# Nanobody variants against a NifU C-terminal domain protein

The starting design was a 121-residue nanobody, modelled against a largely helical surface of a NIF system FeS cluster assembly NifU C-terminal domain-containing protein from Streptomycetaceae.

Target sequence: MTNKDISDEAVSQALAPLAQTLAADDYQLNCARSAPHHVLVTVTAGPAACADCLVPKELIERMALQRLRALGPSAPWAVEVRYPTDPAETITR

Starting design: QVQLVESGGGLVQPGGSLRLSCAASGFTFSKKNMYWVRQPPGKGLEWVSGILRDDNETIYADSVEGRFTIIRDNDKKMVYLQMTSLKTEDTAVYYCAKGSKNPYMEDIKYEGQGTQVTVSS

Structure prediction before any mutation:
């Protein structure tokens, strides 16, 4: 496949349903590209976030990867997810 | 105090259908994401499907997408799994589970006895 530039907007749109799901429980999803097919998905908690409502991290990884694969089926997508509950050893406030 | 009671399993031929039920009590059902997980013979637990609380959004493992449907009934505090086009690899004990404060797959708590689904010719 010619690796046509899949735009940052296309990636954001592909993940928008996931972001809406998280926003319903006061979580924000931000995505950033560290490489053309590597997406860092960061989930952060809002002030009223429902702790019991957060989808397991591994399911978010699966859902994000599935949506990216629909965008570019032949592309070697990789997704890294960071959760607000992840161990905080190296996290700066 | 939390109780999840699965039912509806059985022996079925490949290509057949079954509907699993999960009766829930002891928590505010409408405020929890609910999941189906399964344990195939001699294997670890694997996630099958989930249904989210507010907008009833559903998610499925790739292996069951298009064949299984998860349904929730908040009034009756029930979760269902409608299974069609069953394959031998769907043979497992199926458990209903609710979300927890630790949002990792290893922390999904199944509390019921499960219900056996056996797909065999």
């Amino acid at each position: 496949m010619t690796n046509k530039d899949i735009s940052d907007e296309a990636v954001s749109q592909a993940l928008a349903p996931l972001a809406q799901t998280l926003a319903a429980d006061d979580y924000q999803l931000n995505c950033a590209r560290s490489a053309p097919h590597h997406v860092l998905v960061t989930v952060t908690a809002g002030p009223a976030a429902c702790a019991d409502c957060l989808v397991p991290k591994e399911l978010i990884e699966r859902m994000a990867l599935q949506r990216l694969r629909a965008l570019g089926p032949s592309a070697p997508w990789a997704v890294e997810v960071r959760y607000p509950t992840d161990p905080a050893e190296t996290i700066t406030r | 105090q939390v109780q999840l009671v699965e039912s509806g399993g059985g022996l079925v031929q490949p290509g057949g259908s079954l509907r699993l039920s999960c009766a829930a009590s002891g928590f505010t059902f409408s405020k929890k994401n609910m999941y189906w997980v399964r344990q195939p013979p001699g294997k670890g637990l694997e996630w099958v499907s989930g249904i989210l609380r507010d907008d009833n959004e559903t998610i499925y493992a790739d292996s069951v997408e298009g064949r299984f449907t998860i349904i929730r009934d908040n009034d009756k505090k029930m979760v269902y799994l409608q299974m069609t086009s069953l394959k031998t690899e769907d043979t497992a004990v199926y458990y209903c589970a609710k979300g927890s404060k630790n949002p990792y797959m290893e922390d999904i708590k199944y509390e019921g006895q499960g219900t056996q689904v056996t797909v065999s010719s």

Numbering is sequential along each chain and follows no antibody scheme. Binder Tyr35, Trp47, Leu52 and Ile59 covered a hydrophobic patch around target Val55, Pro56, Leu59 and Met63. Binder Arg53 paired with target Asp25, while the third binding loop (CDR3) hydrogen-bonded through its backbone to target Lys57 and Glu58.

Every structure and outcome here came from computational prediction, and none was measured.

## p.Asp54Val and p.Pro103Gln

Binder Asp54 sat near the like-charged target Asp25. Binder Pro103 rested on target Leu54, Tyr83 and Thr85 and shared a backbone hydrogen bond with Lys57. Against the start, the pair was predicted to give a far better binder, and it became the parent, the base for further mutations.

Val54 lay against target Thr21 and Ala24, while Gln103 kept the backbone bond and the Tyr83 contact. Replacing charge repulsion with nonpolar contact plausibly helped, though neither mutation was tested alone.

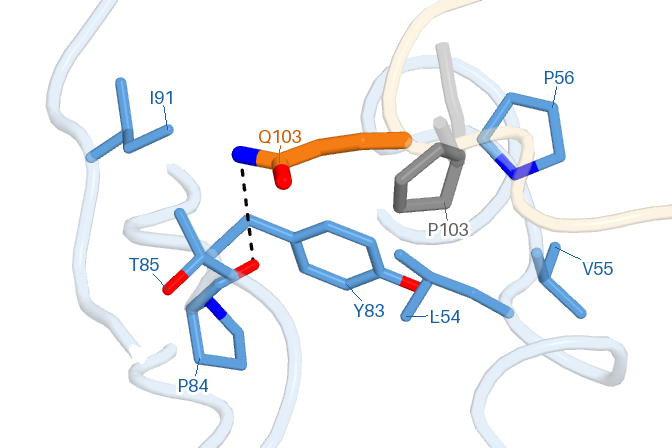
The p.Pro103Gln site, with the old side chain gray, the new one orange, and target residues including Leu54, Tyr83 and Thr85 blue. In every panel, a dashed line is a polar contact in that particular model; some don't hold up in repeat predictions, and the text doesn't count them.

## p.Asn102Asp

Binder Asn102, in CDR3, leaned on target Pro56. The computed binding outcome relative to the parent was a gain, and the mutation was carried forward.

Asp102 only grazed target Leu54 and Pro56, which explained little. The benefit may have been indirect: binder Glu65 gained a salt bridge to target Arg62, and binder Glu106 no longer sat near the like-charged target Glu58.

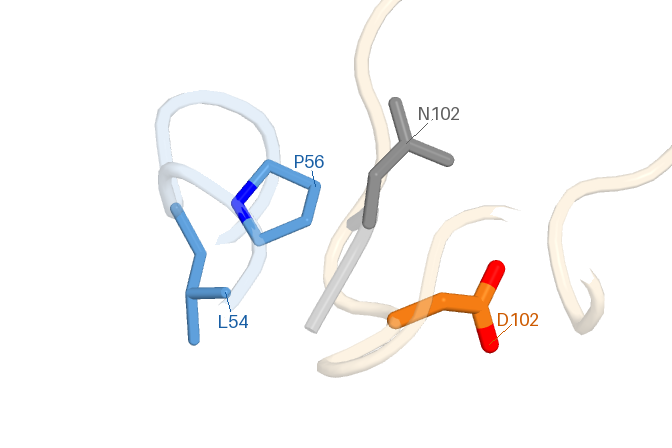
The p.Asn102Asp site beside target Leu54 and Pro56.

## p.Gln103Arg

Binder Gln103 touched target Tyr83 and bonded to the Lys57 backbone. Modelled in the complex, the variant seemed a weaker binder, and the parent stayed.

Arg103 kept the backbone bond, added one to the target Thr85 backbone and formed a salt bridge with Asp86. It also brought positive charge close to target Lys57, which may have outweighed those additions.

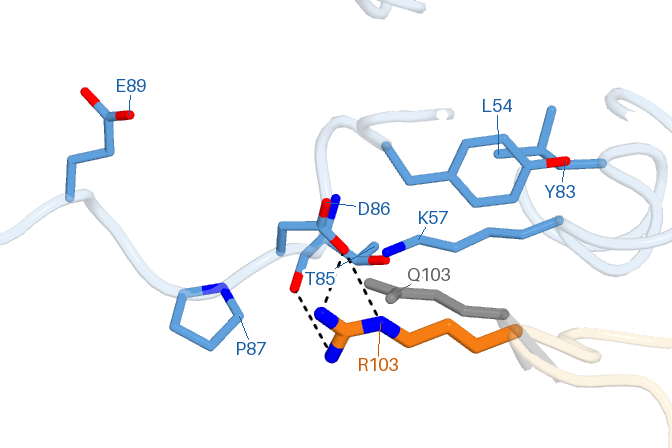
The p.Gln103Arg site among target Lys57, Tyr83, Thr85 and Asp86.

## p.Lys32Pro and p.Leu52Phe

Binder Lys32 brushed target Asp52, and binder Leu52 sat against target Val55. With these mutations, predicted binding got much worse, and both were dropped.

The variant could not be placed reliably on the target. Proline may have distorted the first binding loop, or phenylalanine may have crowded the hydrophobic patch.

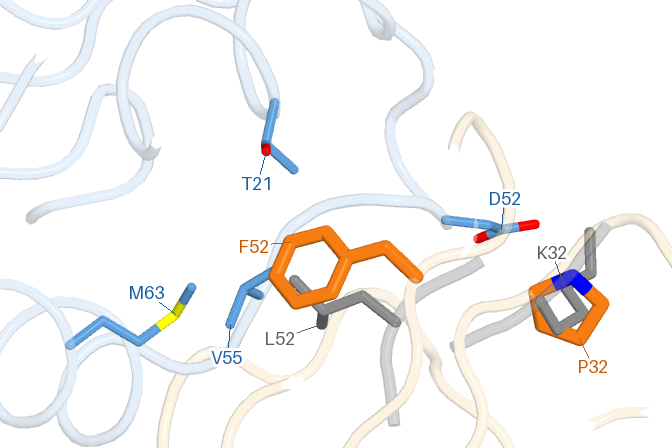
The p.Lys32Pro and p.Leu52Phe sites with target Thr21, Asp52, Val55 and Met63.

## p.Gly99Leu and p.Tyr104Trp

Binder Gly99 lay at the edge of target Asp52, while binder Tyr104 rested on and hydrogen-bonded to target Lys57. Per the model, the pair probably lowered affinity sharply, and it was set aside.

No dependable pose emerged. Both mutations added bulk to CDR3, and tryptophan lacks the tyrosine hydroxyl, so either could have spoiled the fit.

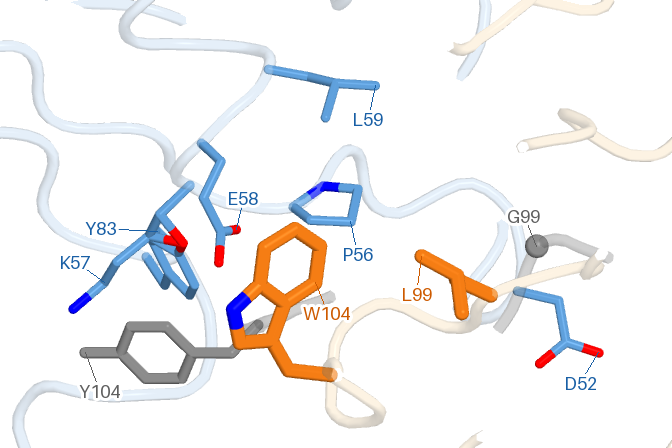
The p.Gly99Leu and p.Tyr104Trp variant laid onto the parent's pose, near target Asp52, Lys57 and Tyr83.

## p.Gln103Arg and p.Met105Pro

Binder Gln103 contacted target Lys57 and Tyr83. Binder Met105 covered target Pro56, Glu58 and Leu59, with its backbone bonded to Glu58. The pair was predicted to leave a far poorer binder than the parent and was not kept.

The binding geometry was uncertain. Arg103 alone had cost less, suggesting further harm from proline, which has neither a backbone amide hydrogen nor methionine's reach.

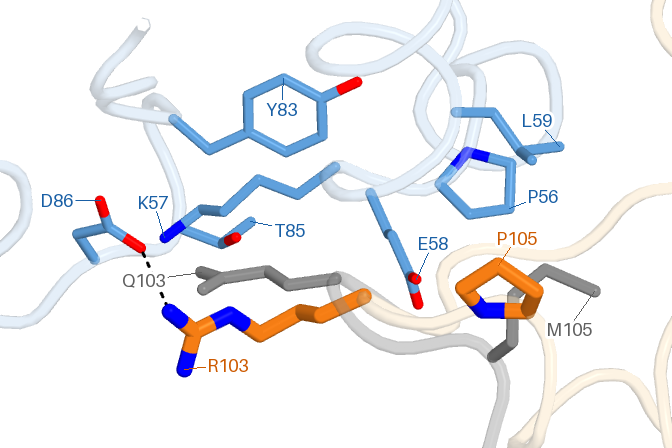
The p.Gln103Arg and p.Met105Pro sites with target Lys57, Glu58, Leu59 and Asp86.

## p.Arg53Asp and p.Ser100Arg

Binder Arg53 formed a salt bridge with target Asp25 and touched Cys53. Binder Ser100 shared a backbone hydrogen bond with target Asp52. The expected binding outcome was a large loss, so the parent stood.

The model settled on no trustworthy arrangement. Aspartate would probably repel target Asp25, and arginine may have been too large for position 100, but their effects could not be separated.

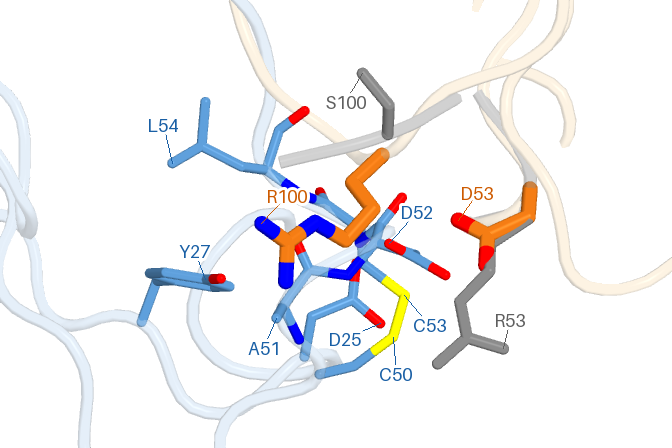
The p.Arg53Asp and p.Ser100Arg variant laid onto the parent's pose, near target Asp25, Asp52 and Cys53.

## p.Arg53His and p.Tyr104Asn

Binder Arg53 paired with target Asp25, and binder Tyr104 held target Lys57. In the modelled complex this variant appeared to bind more weakly, and it was not adopted.

His53 hydrogen-bonded to target Asp25 and still touched Cys53. Asn104 lost target Lys57 and only skimmed Pro56 and Glu58, making the missing aromatic ring the likelier cause, though it was not isolated.

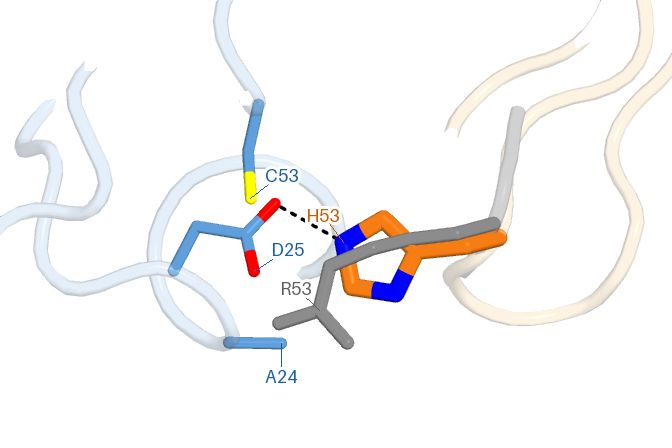
The p.Arg53His site beside target Ala24, Asp25 and Cys53.

## p.Ser100Asn and p.Tyr104Asn

Binder Ser100 and Tyr104 tied CDR3 to target Asp52 and Lys57, respectively. With asparagine at both positions, computed binding became far worse, and the parent was retained.

Both hydrogen bonds disappeared. Asn100 scarcely reached target Asp52 and Leu54, and Asn104 only grazed target Pro56. Releasing the loop at two points may explain the size of the loss.

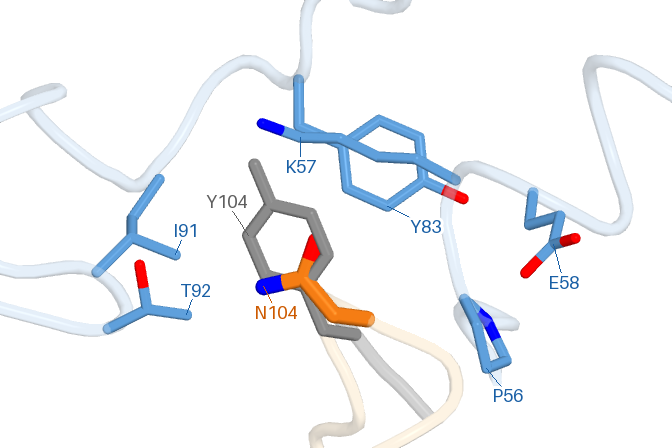
The p.Tyr104Asn site with target Pro56, Lys57, Glu58 and Tyr83.

## p.Glu57Arg and p.Ser100Gly

Binder Glu57 hydrogen-bonded to target Thr21 and lay on Met63, while binder Ser100 bonded to the target Asp52 backbone. The model indicated that the pair probably cut affinity substantially, and it was discarded.

Arg57 bonded to target Thr21 and the Pro17 backbone but left Met63. Gly100 lost the backbone bond, perhaps because glycine loosened the loop. Either change could have contributed.

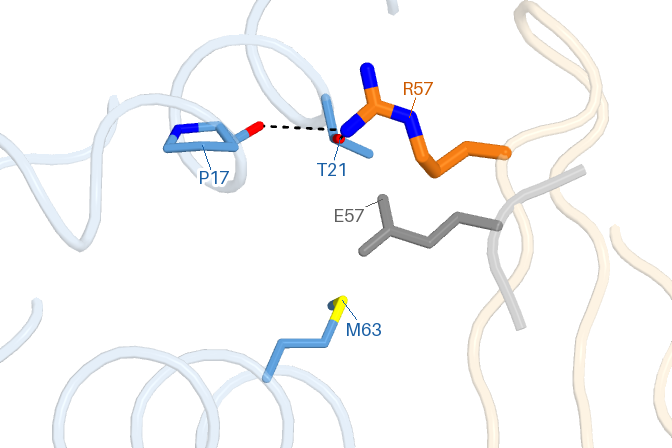
The p.Glu57Arg site near target Pro17, Thr21 and Met63.

## p.Glu57Ile and p.Met105Pro

Binder Glu57 touched target Thr21 and Met63, and binder Met105 spanned target Pro56, Glu58 and Leu59. Compared with the parent, the variant was predicted to be a much poorer binder and went no further.

Its placement was unreliable. Both variants containing Pro105 behaved this way, casting suspicion on the proline, although each carried another mutation.

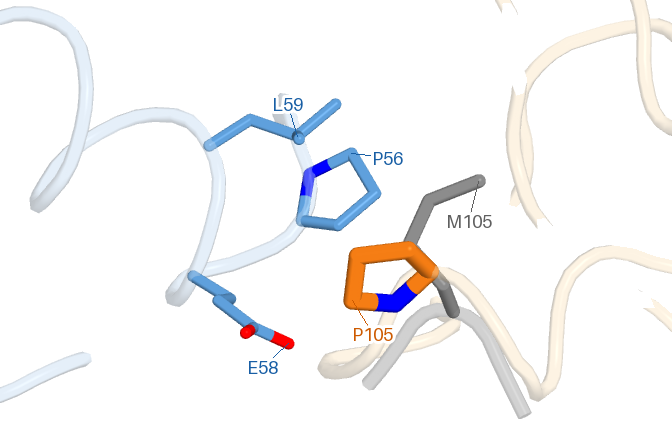
The p.Met105Pro site against target Pro56, Glu58 and Leu59.

## p.Arg53His and p.Glu57Thr

In the second binding loop, Arg53 contacted target Asp25 and Cys53, and Glu57 contacted target Thr21 and Met63. The predicted result for binding was a gain, and this variant became the parent.

His53 lay against target Asp25 and hydrogen-bonded to it. Thr57 made only light contact, while binder Asp55 took up a hydrogen bond to target Thr21. The shorter side chains may have let the loop settle differently. Credit could not be divided, but His53 was evidently tolerable here, pointing further toward Asn104 in its earlier pairing.

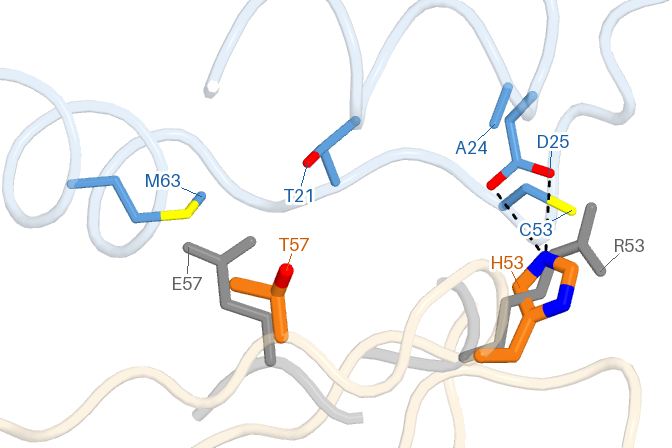
The p.Arg53His and p.Glu57Thr sites with target Thr21, Asp25, Cys53 and Met63.

## p.Gly99Asp

Binder Gly99 was just within reach of target Asp52. As modelled, the variant looked a far weaker binder, and glycine was kept.

Asp99 made marginal contact with target Asp52 and Cys53, and binder Tyr60 and Glu65 lost their bonds to target Arg62. Charge repulsion from Asp52 may have shifted the binder. A lack of room would also fit both this result and the Leu99 variant.

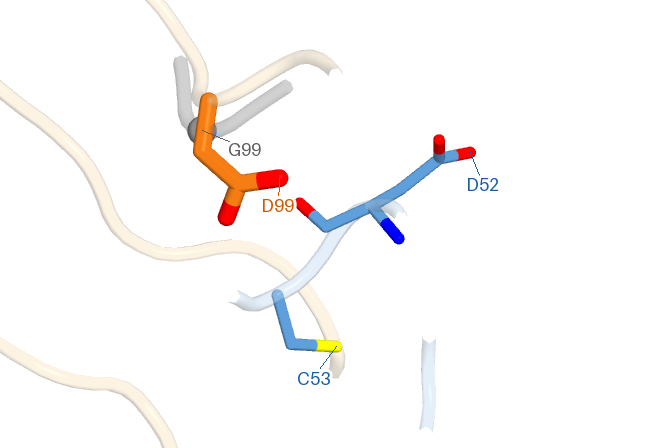
The p.Gly99Asp site beside target Asp52 and Cys53.

## p.Ile59Phe

Binder Ile59 nestled against Leu59, Arg62 and Met63 on a target helix. With phenylalanine there, predicted binding got worse, leaving the parent unchanged.

Phe59 retained target Leu59 and Met63 but lost Arg62. The flat ring probably matched this surface less well than the compact, branched isoleucine.

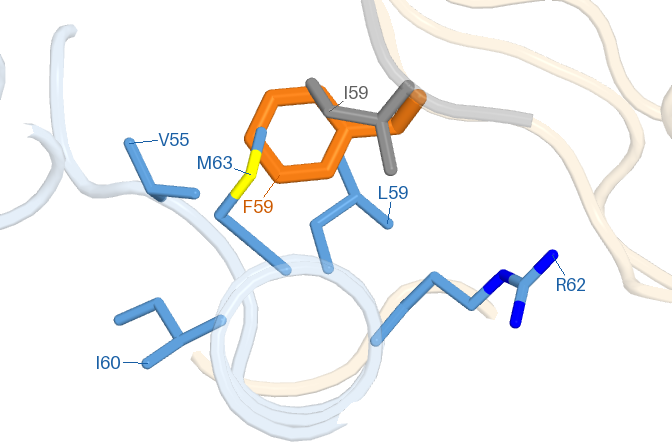
The p.Ile59Phe site against target Leu59, Arg62 and Met63.

## p.Thr57Leu

Binder Thr57 lightly touched target Thr21 and Met63. According to the model, leucine probably reduced affinity, so threonine stayed.

Leu57 rested on target Met63, but binder Asp55 lost its packing against target Thr21, as did binder Trp47 against target Glu58. The larger side chain may have gained its contact at the expense of others.

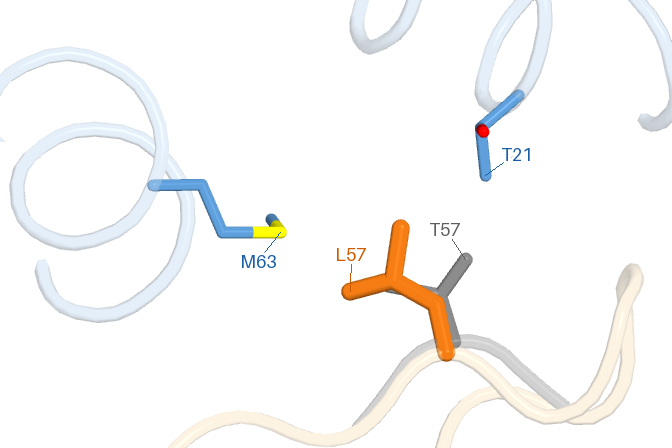
The p.Thr57Leu site with target Thr21 and Met63.

## p.Ile59Trp

Binder Ile59, seated on target Leu59, Arg62 and Met63, was replaced with tryptophan. This was predicted to make a far poorer binder than the parent and was not carried forward.

Trp59 reached the same residues, but binder Trp47 and Tyr60 lost interactions with target Arg62, and binder Gln103 lost its backbone bond to target Lys57. The bulky ring probably displaced the binder, consistent with the smaller penalty for phenylalanine.

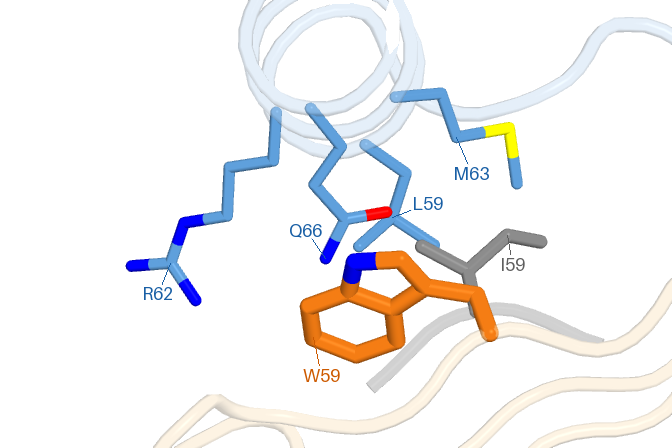
The p.Ile59Trp site among target Leu59, Arg62, Met63 and Gln66.

## The final design and what the target wants

The best design carried p.Arg53His, p.Asp54Val, p.Glu57Thr, p.Asn102Asp and p.Pro103Gln, and was predicted to bind far better than the start.

Final design: QVQLVESGGGLVQPGGSLRLSCAASGFTFSKKNMYWVRQPPGKGLEWVSGILHVDNTTIYADSVEGRFTIIRDNDKKMVYLQMTSLKTEDTAVYYCAKGSKDQYMEDIKYEGQGTQVTVSS

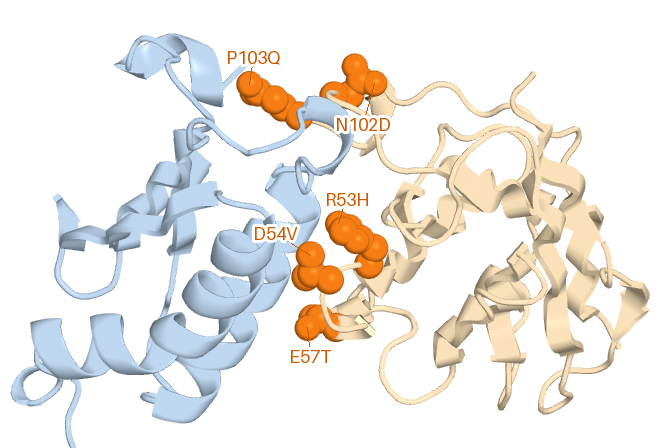
The final complex, with the target pale blue, the binder pale orange and side chains that differ from the start as orange spheres.

The predictions favored a hydrophobic center, with binder Tyr35, Trp47, Leu52, Ile59 and Met105 covering target Val55, Pro56, Leu59 and Met63. Beside it, the acidic binder residues Asp62 and Glu65 paired with target Arg62. Facing target Thr21, Ala24 and Asp25, the preferred binder combination was a hydrogen-bonding side chain at 53, a small nonpolar one at 54 and a compact threonine at 57.

In CDR3, the predictions favored Gly99, Ser100, Asp102, a neutral Gln103 and the aromatic Tyr104, with backbone bonds from binder positions 103 and 105 to target Lys57 and Glu58.

Single mutations argued against aromatic rings at binder position 59, leucine at 57, aspartate at 99 and arginine at 103. Paired mutations suggested, less firmly, avoiding acidic side chains near target Asp25, proline at binder position 105, and replacements for binder Ser100 or Tyr104.